# Mutating a minibinder against a tetracyclin repressor-like domain

The target was a tetracyclin repressor-like C-terminal domain-containing protein from the Bacteroidota/Chlorobiota group.

Target sequence: MKENNTDQITSKIELSLLAAELYQKKGRLSMRDLINKSEISITMIYDLFPNKDALISYAYPSMVFQYWAMIDEIDDFHKLVISEKLGNFIYSMFEMFSDHELFVKDTFTRLVACKGVKSDFADEVSAVYKDFLTRDSNLSITAGLVTRPFFYRWMTSQFIAVIEYWIRDTSTNKERTIGLVDKACSLFEDVLYSELIDKGFDFSKYLYTTLNTTFRDKS

Starting binder: MEEEEEEEEEELDDLYEEILERLIRKNFSRGVKNPGDFVKAWAKARKELLKYKEEYGLSDDDVKSIESIVYLHAAFRPLFREVAREE

The two are predicted to dock like this:
Amino acid sequence: MKENNTDQITSKIELSLLAAELYQKKGRLSMRDLINKSEISITMIYDLFPNKDALISYAYPSMVFQYWAMIDEIDDFHKLVISEKLGNFIYSMFEMFSDHELFVKDTFTRLVACKGVKSDFADEVSAVYKDFLTRDSNLSITAGLVTRPFFYRWMTSQFIAVIEYWIRDTSTNKERTIGLVDKACSLFEDVLYSELIDKGFDFSKYLYTTLNTTFRDKS
Amino acid sequence: MEEEEEEEEEELDDLYEEILERLIRKNFSRGVKNPGDFVKAWAKARKELLKYKEEYGLSDDDVKSIESIVYLHAAFRPLFREVAREE
């Protein structure tokens, strides 16, 4: 009987999340503790992950997979406006990060943010943004932009920066970060649901053609 | 055939991302002090983008998409800098 790829992915998710939990409790990951708690042999663990850092960093994509499972239970989630979807995602991720705050503080910048939008986490976050934007019925004016993968990567880059701010946020219950996110999601929706991008492009074109040259190049 | 078109689209998206990163780094990596400095940075970024348009054969839609993201980046940049200051 052949192994199921779904079973391997489930094992990677469970193992990486357990590793994050153990790291949270002790301030580091002991492979002995992981083997004992998971009842997975060291040989099997290294079949799944080439090294300890790969295992630890996989907790971040695993949290995005947990997010997908959570919204799959919500009827009519796709009918929310973009600010509500973004807020739901970002706050759900922050709840999972709060449950593992020491782990996130010690590992996020070193294992995830250093890779920018090239990390597995960034790929999974970009997939969430792609789903939100391509299913949104209110984005008719900006349809070209919202289908571009480099737009999702840009959004992901902003989220990574917000996570690094969240890590440094010493306010009660991360209230400064929460306020930032609330304002940013609202502004983002207002811009995307309006004609501001199209009008800004037209204005930019006018400024360049009118202000930068009084002579036309020969076409 | 469909796999070749999909891979070609991915290569184009990587190019757009590189252009976007260059424009942001060169023109909006620092804060904007006043509306005049913003207009100058924007005009400079568009001039560079039009050079890339010719060099890489970008469409008008490509130019619009890239410039739109540069504008969004500039609009949101103060929020992230403001919050980095404390404690």

All structures and binding effects described here were computed, not measured.

## 1. K64→I

K64, in the binder's third helix, formed a salt bridge with the target's D198 and lay against its F201. The binder bearing K64→I was predicted to bind as well as the current lead, the starting design, which stayed in place. Isoleucine kept the F201 contact but gave up the salt bridge, and binder D14 lost its bridge to target R153. Neither ion pair seemed essential.

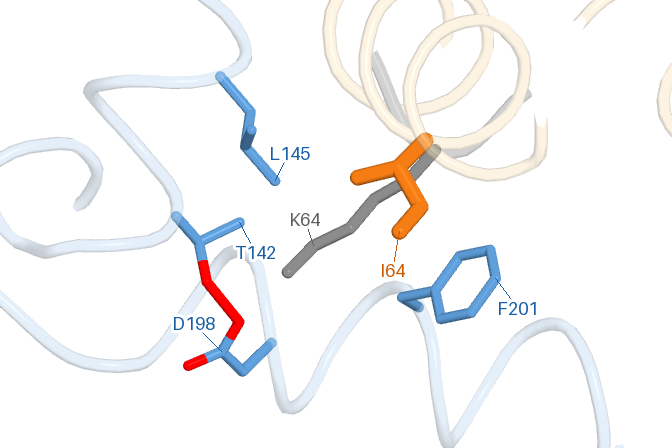
K64→I beside target L145, D198 and F201, with the old side chain gray, the new one orange and target residues blue. Only one of the repeated predictions is pictured each time, with dashes for its possible hydrogen bonds; the discussion ignores those that don't recur across predictions.

## 2. K64→A

This mutant cut the same lysine, the partner of target D198 and F201, back to a methyl group. In predicted binding, K64→A was neither a gain nor a loss, and it was not kept. Alanine only grazed target L145, and the binder shifted: its W42 and E67 lost hydrogen bonds to target S204, while its Y71 reached target F203. Position 64 apparently contributed little.

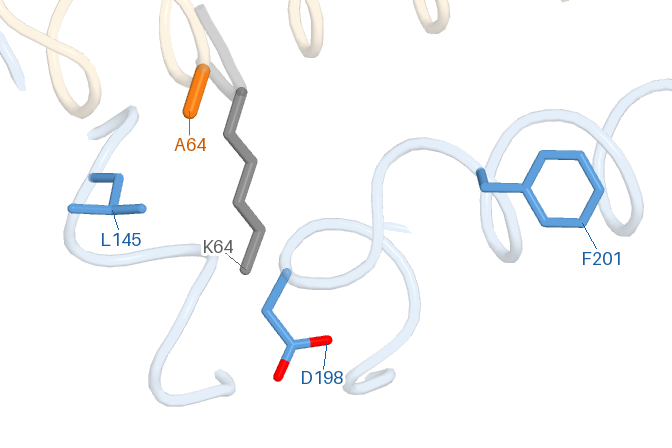
K64→A with target L145, D198 and F201.

## 3. P78→N

The binder's P78 sat within helix 3 and had no lasting contact with the target. Against the current lead, P78→N raised the predicted affinity, and the mutant became the new lead.

Asparagine settled against target L211 and the pose moved. Binder D61, S68 and Y71 met target L145, I197 and F203, respectively, while a few contacts, including binder R46 with target Y208, dropped out. Proline lacks the amide hydrogen that a helix needs, so removing it may have let helix 3 seat better, perhaps mattering more than the asparagine itself.

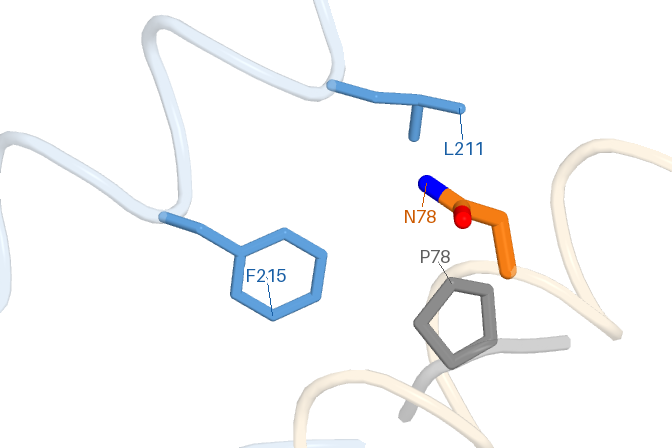
P78→N with target L211 and F215.

## 4. L72→V

L72, midway along binder helix 3, nestled among the target's F151, W154, F188 and V191. With L72→V, predicted binding went down, so leucine stayed. Valine held on to the other partners but no longer reached F151, and binder S68 came away from target I197. The shorter side chain probably left this hydrophobic pocket underfilled, and its β-branching is also less suited to a helix.

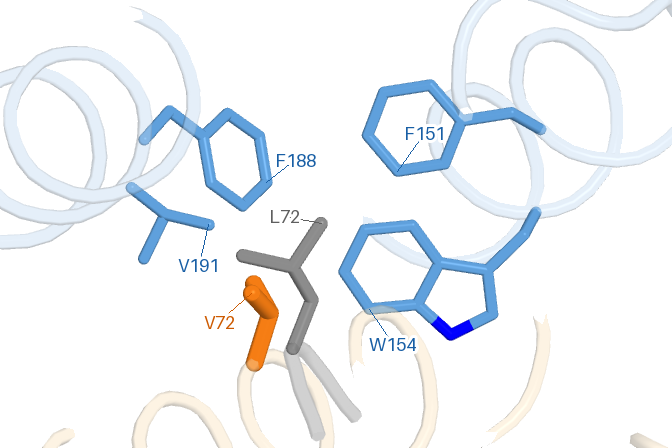
L72→V with target F151, W154, F188 and V191.

## 5. S65→T

S65 of binder helix 3 hydrogen-bonded to the backbone of target L145 and touched target F150. The S65→T mutant was expected to hold the target about as well as the current lead and was set aside. Threonine traded those interactions for packing against L145, which binder I69 also picked up as D61 lost it. The gains and losses may simply have cancelled.

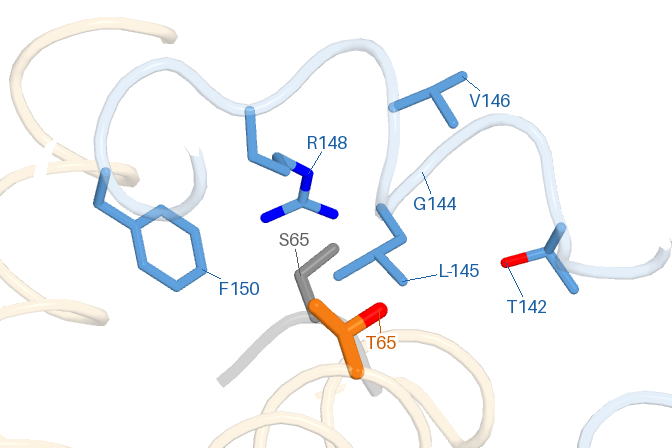
S65→T with target L145, R148 and F150.

## 6. E87→K

The binder's last residue, E87, lay against target R176 and formed a salt bridge with it. In terms of computed binding, E87→K was no different from the current lead, which was retained. Lysine merely brushed R176. That even a charge reversal was tolerated suggested that this ion pair, on a presumably mobile and solvated chain end, was worth little.

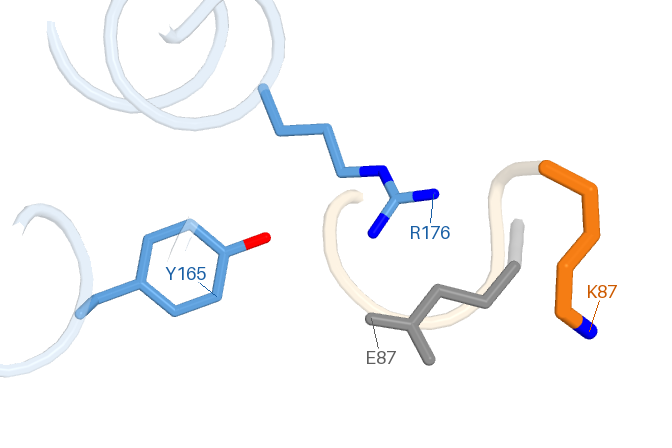
E87→K with target Y165 and R176.

## 7. L79→N

L79, late in binder helix 3, rested on the target's L180, K183 and A184. Relative to the current lead, L79→N lowered the predicted affinity and was dropped. Asparagine retained only L180. A shorter, polar side chain was probably a poor match for a surface made of leucine, alanine and the aliphatic stem of a lysine.

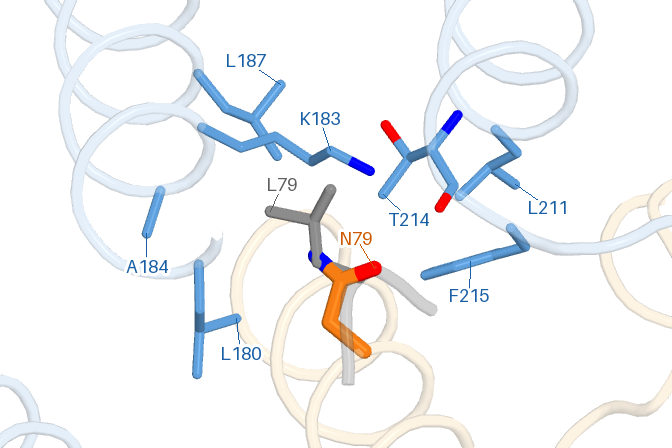
L79→N with target L180, K183 and A184.

## 8. F76→E

The ring of F76, in binder helix 3, was surrounded by target W154, Q158, A184, L187 and F188. With F76→E, predicted binding fell steeply, and the mutation was discarded. The mutant could not be placed reliably on the target, so its contacts could not be read. Most likely, losing the ring and bringing a carboxylate into a largely nonpolar pocket undermined the core of the interface.

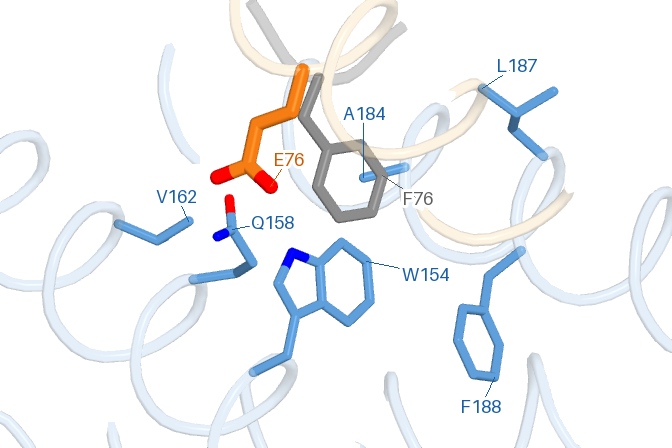
F76→E with target W154, Q158, A184, L187 and F188.

## 9. P35→K

P35, in the binder's second helix, leaned on target Y208. The binder bearing P35→K was predicted to bind on a par with the current lead, so proline remained.

The lysine stretched along target L211, F215 and D217, with a hydrogen bond to N212, a main-chain hydrogen bond to R216 and a salt bridge to D217. These lay near the target's C-terminus, which may be too flexible for such interactions to count for much.

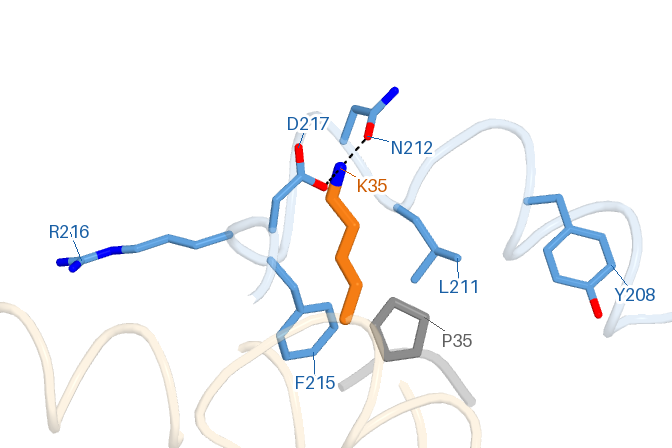
P35→K with target Y208, L211, N212, F215, R216 and D217.

## 10. Y16→E

Y16, in the binder's first helix, lay across target R148 and F150. In predicted binding, Y16→E was an improvement, and it joined P78→N in the current lead.

Glutamate formed a salt bridge with R148 while staying against F150, and nearby binder D13 gained a hydrogen bond to the F150 backbone. A slimmer polar residue plausibly suited the arginine better than tyrosine had, and may have let helix 1 settle closer.

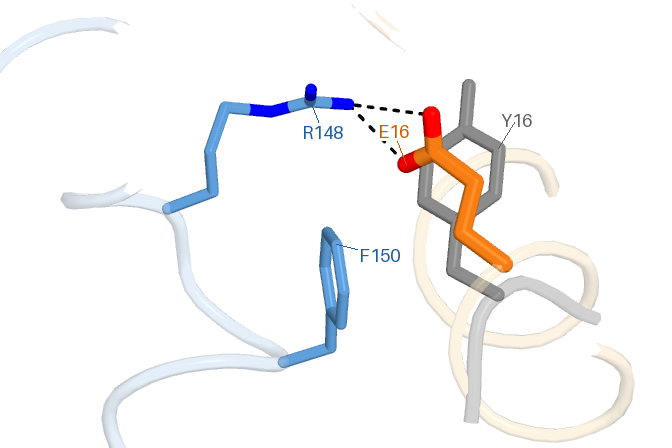
Y16→E with target R148 and F150.

## 11. E87→Q

In the current lead, the binder's terminal E87 still touched target R176. Replacing its carboxylate with an amide, E87→Q, kept the predicted affinity at baseline, and the lead was unchanged. Glutamine had no persistent partner on the target. With acidic, basic and neutral residues faring alike, this position appeared to be peripheral.

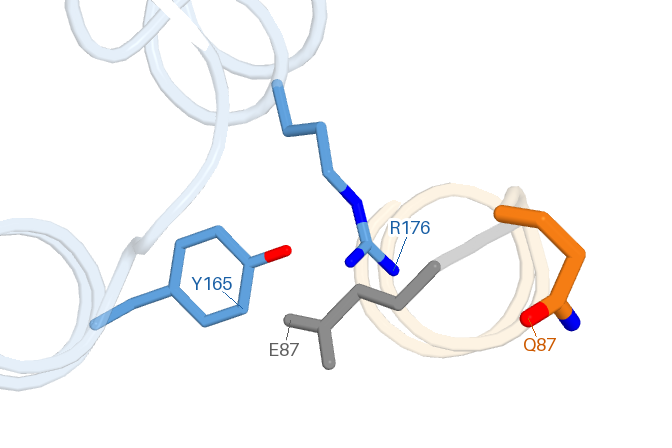
E87→Q with target Y165 and R176.

## 12. E16→Q

The binder's newly installed E16 paired with target R148 and touched target F150. With E16→Q, predicted binding stayed put, and glutamate was retained. Glutamine hydrogen-bonded to R148 and kept F150, although binder L20 and I66 lost touch with target W154 and F150, respectively. The earlier gain over tyrosine therefore seemed to need only a suitably sized polar partner for the arginine, charged or not.

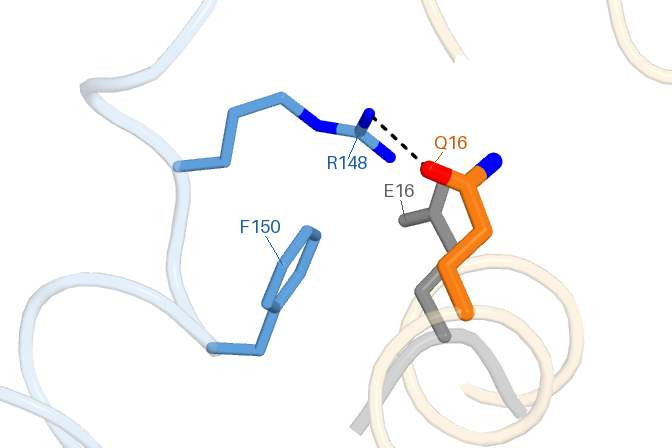
E16→Q with target R148 and F150.

## 13. L79→F

Binder L79 now sat against target K183 and A184. The L79→F mutant was predicted to bind less well than the current lead and was not adopted.

The ring kept both partners and added target L180, L211 and F215, but binder V83, a helical turn away, lost target Y165 and R176. The extra bulk may have levered the end of the helix outward. Taken with the asparagine mutant, this suggested a site that preferred leucine's size as well as its hydrophobicity.

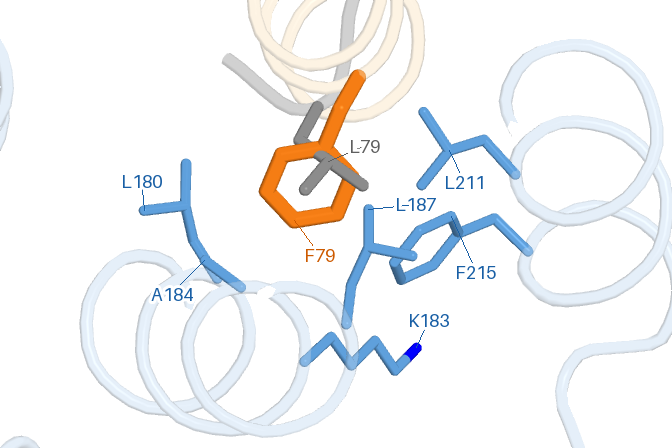
L79→F with target L180, K183, A184, L211 and F215.

## 14. A75→M

A75, in binder helix 3, only just reached the target's L187, L207 and L211. In terms of modelled binding, A75→M was a step up from the current lead, and it was carried forward.

Methionine made firm contact with L187 and L211, its flexible nonpolar chain probably filling space that alanine had left empty. Binder P35 and W42 also gained target L211 and F201, respectively. Meanwhile binder K64 swapped its salt bridge with target D198 for a hydrogen bond to that residue's backbone, and binder S65 lost its hydrogen bond to target L145.

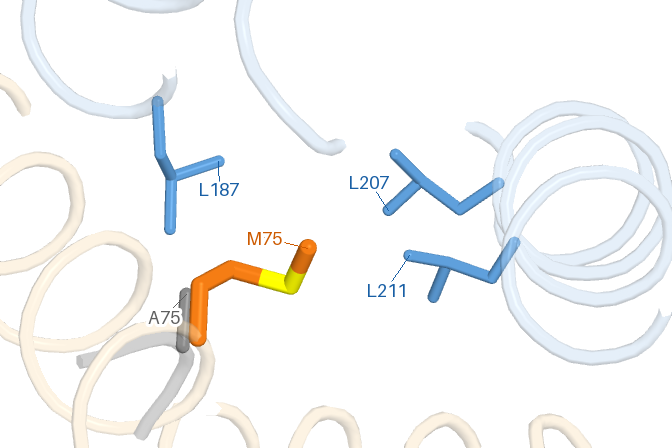
A75→M with target L187, L207 and L211.

## 15. S65→L

By now, binder S65 was only loosely in touch with target L145, R148 and F150. Compared with the current lead, S65→L reduced the predicted affinity, so serine stayed.

Leucine engaged each of those residues, but its neighbours suffered: binder K64 lost its hydrogen bond to target D198, and binder E67 and I69 lost target F201 and L145, respectively. The site had accepted threonine earlier, so leucine was perhaps just too large and nudged this stretch of helix out of place.

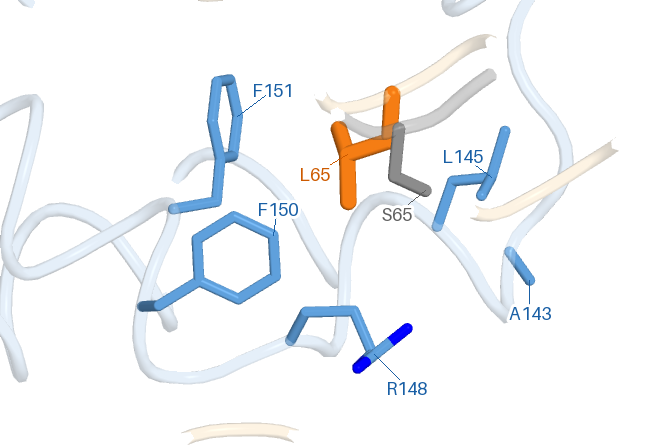
S65→L with target L145, R148 and F150.

## 16. D13→T

D13 of binder helix 1 lay against target P149 and F150, hydrogen-bonded to the F150 backbone and formed a salt bridge with target R153. With D13→T, predicted binding declined, and aspartate was kept. Threonine preserved the packing but neither polar interaction, and binder L20, P35 and F38 each lost some contact with the target. The carboxylate had probably anchored helix 1 by engaging the backbone and the arginine together.

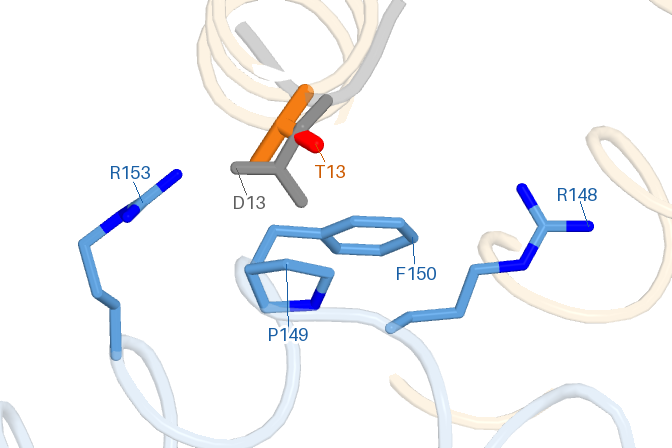
D13→T with target P149, F150 and R153.

## 17. P35→K

This mutation recurred in a binder that had since acquired E16 and M75, and whose P35 now rested on target Y208, L211 and F215. The mutant was predicted to bind more weakly than the current lead and was left behind.

This time lysine found no stable partner, and binder W42 and E67 both lost target F201. Its earlier contacts, which had brought no predicted gain, did not recur, while the proline now seemed to have more packing to lose.

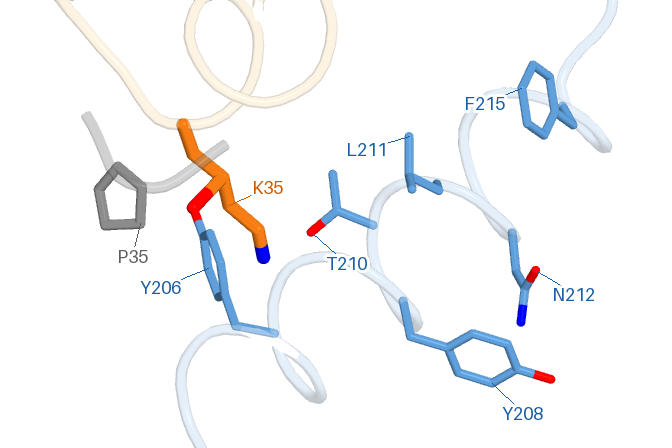
P35→K with target Y208, L211, N212 and F215.

## The final design

The best design overall carried Y16→E + A75→M + P78→N. It was predicted to bind far better than the starting binder, with a confidently modelled interface.

Final binder: MEEEEEEEEEELDDLEEEILERLIRKNFSRGVKNPGDFVKAWAKARKELLKYKEEYGLSDDDVKSIESIVYLHAMFRNLFREVAREE

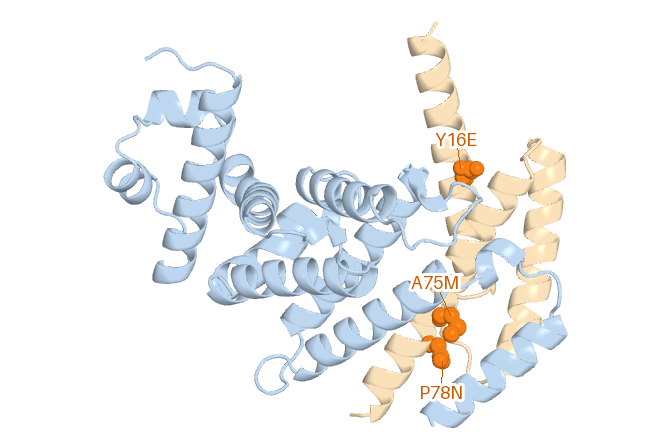
The final complex, with the target pale blue, the binder pale orange and side chains that differ from the start as orange spheres.

## What this target wants from a binder

The predictions favored a hydrophobic face on binder helix 3, closely fitted to the target. Its key residues were an aromatic F76 against target W154, L187 and F188; L72, long enough to reach target F151; a medium-sized aliphatic L79 on target L180, K183 and A184; and M75 reaching target L187 and L211. Binder I69, Y71, H73 and F80 extended this face but were not tested. At binder position 78, asparagine was preferred to proline.

On binder helix 1, they favored polar partners for the target's arginines: aspartate at 13 for R153 and the F150 backbone, and glutamate or glutamine at 16 for R148. On helix 2, binder P35 was worth keeping once it lay against target Y208, L211 and F215. Binder positions 64 and 87 tolerated every replacement tried, despite their starting salt bridges.

The predictions argued most strongly against a charge at binder position 76. They also disfavored a shorter side chain at 72, a polar or aromatic one at 79, a bulky one at 65 and loss of the carboxylate at 13. Added contacts were best judged alongside what neighbouring residues gave up to make room for them.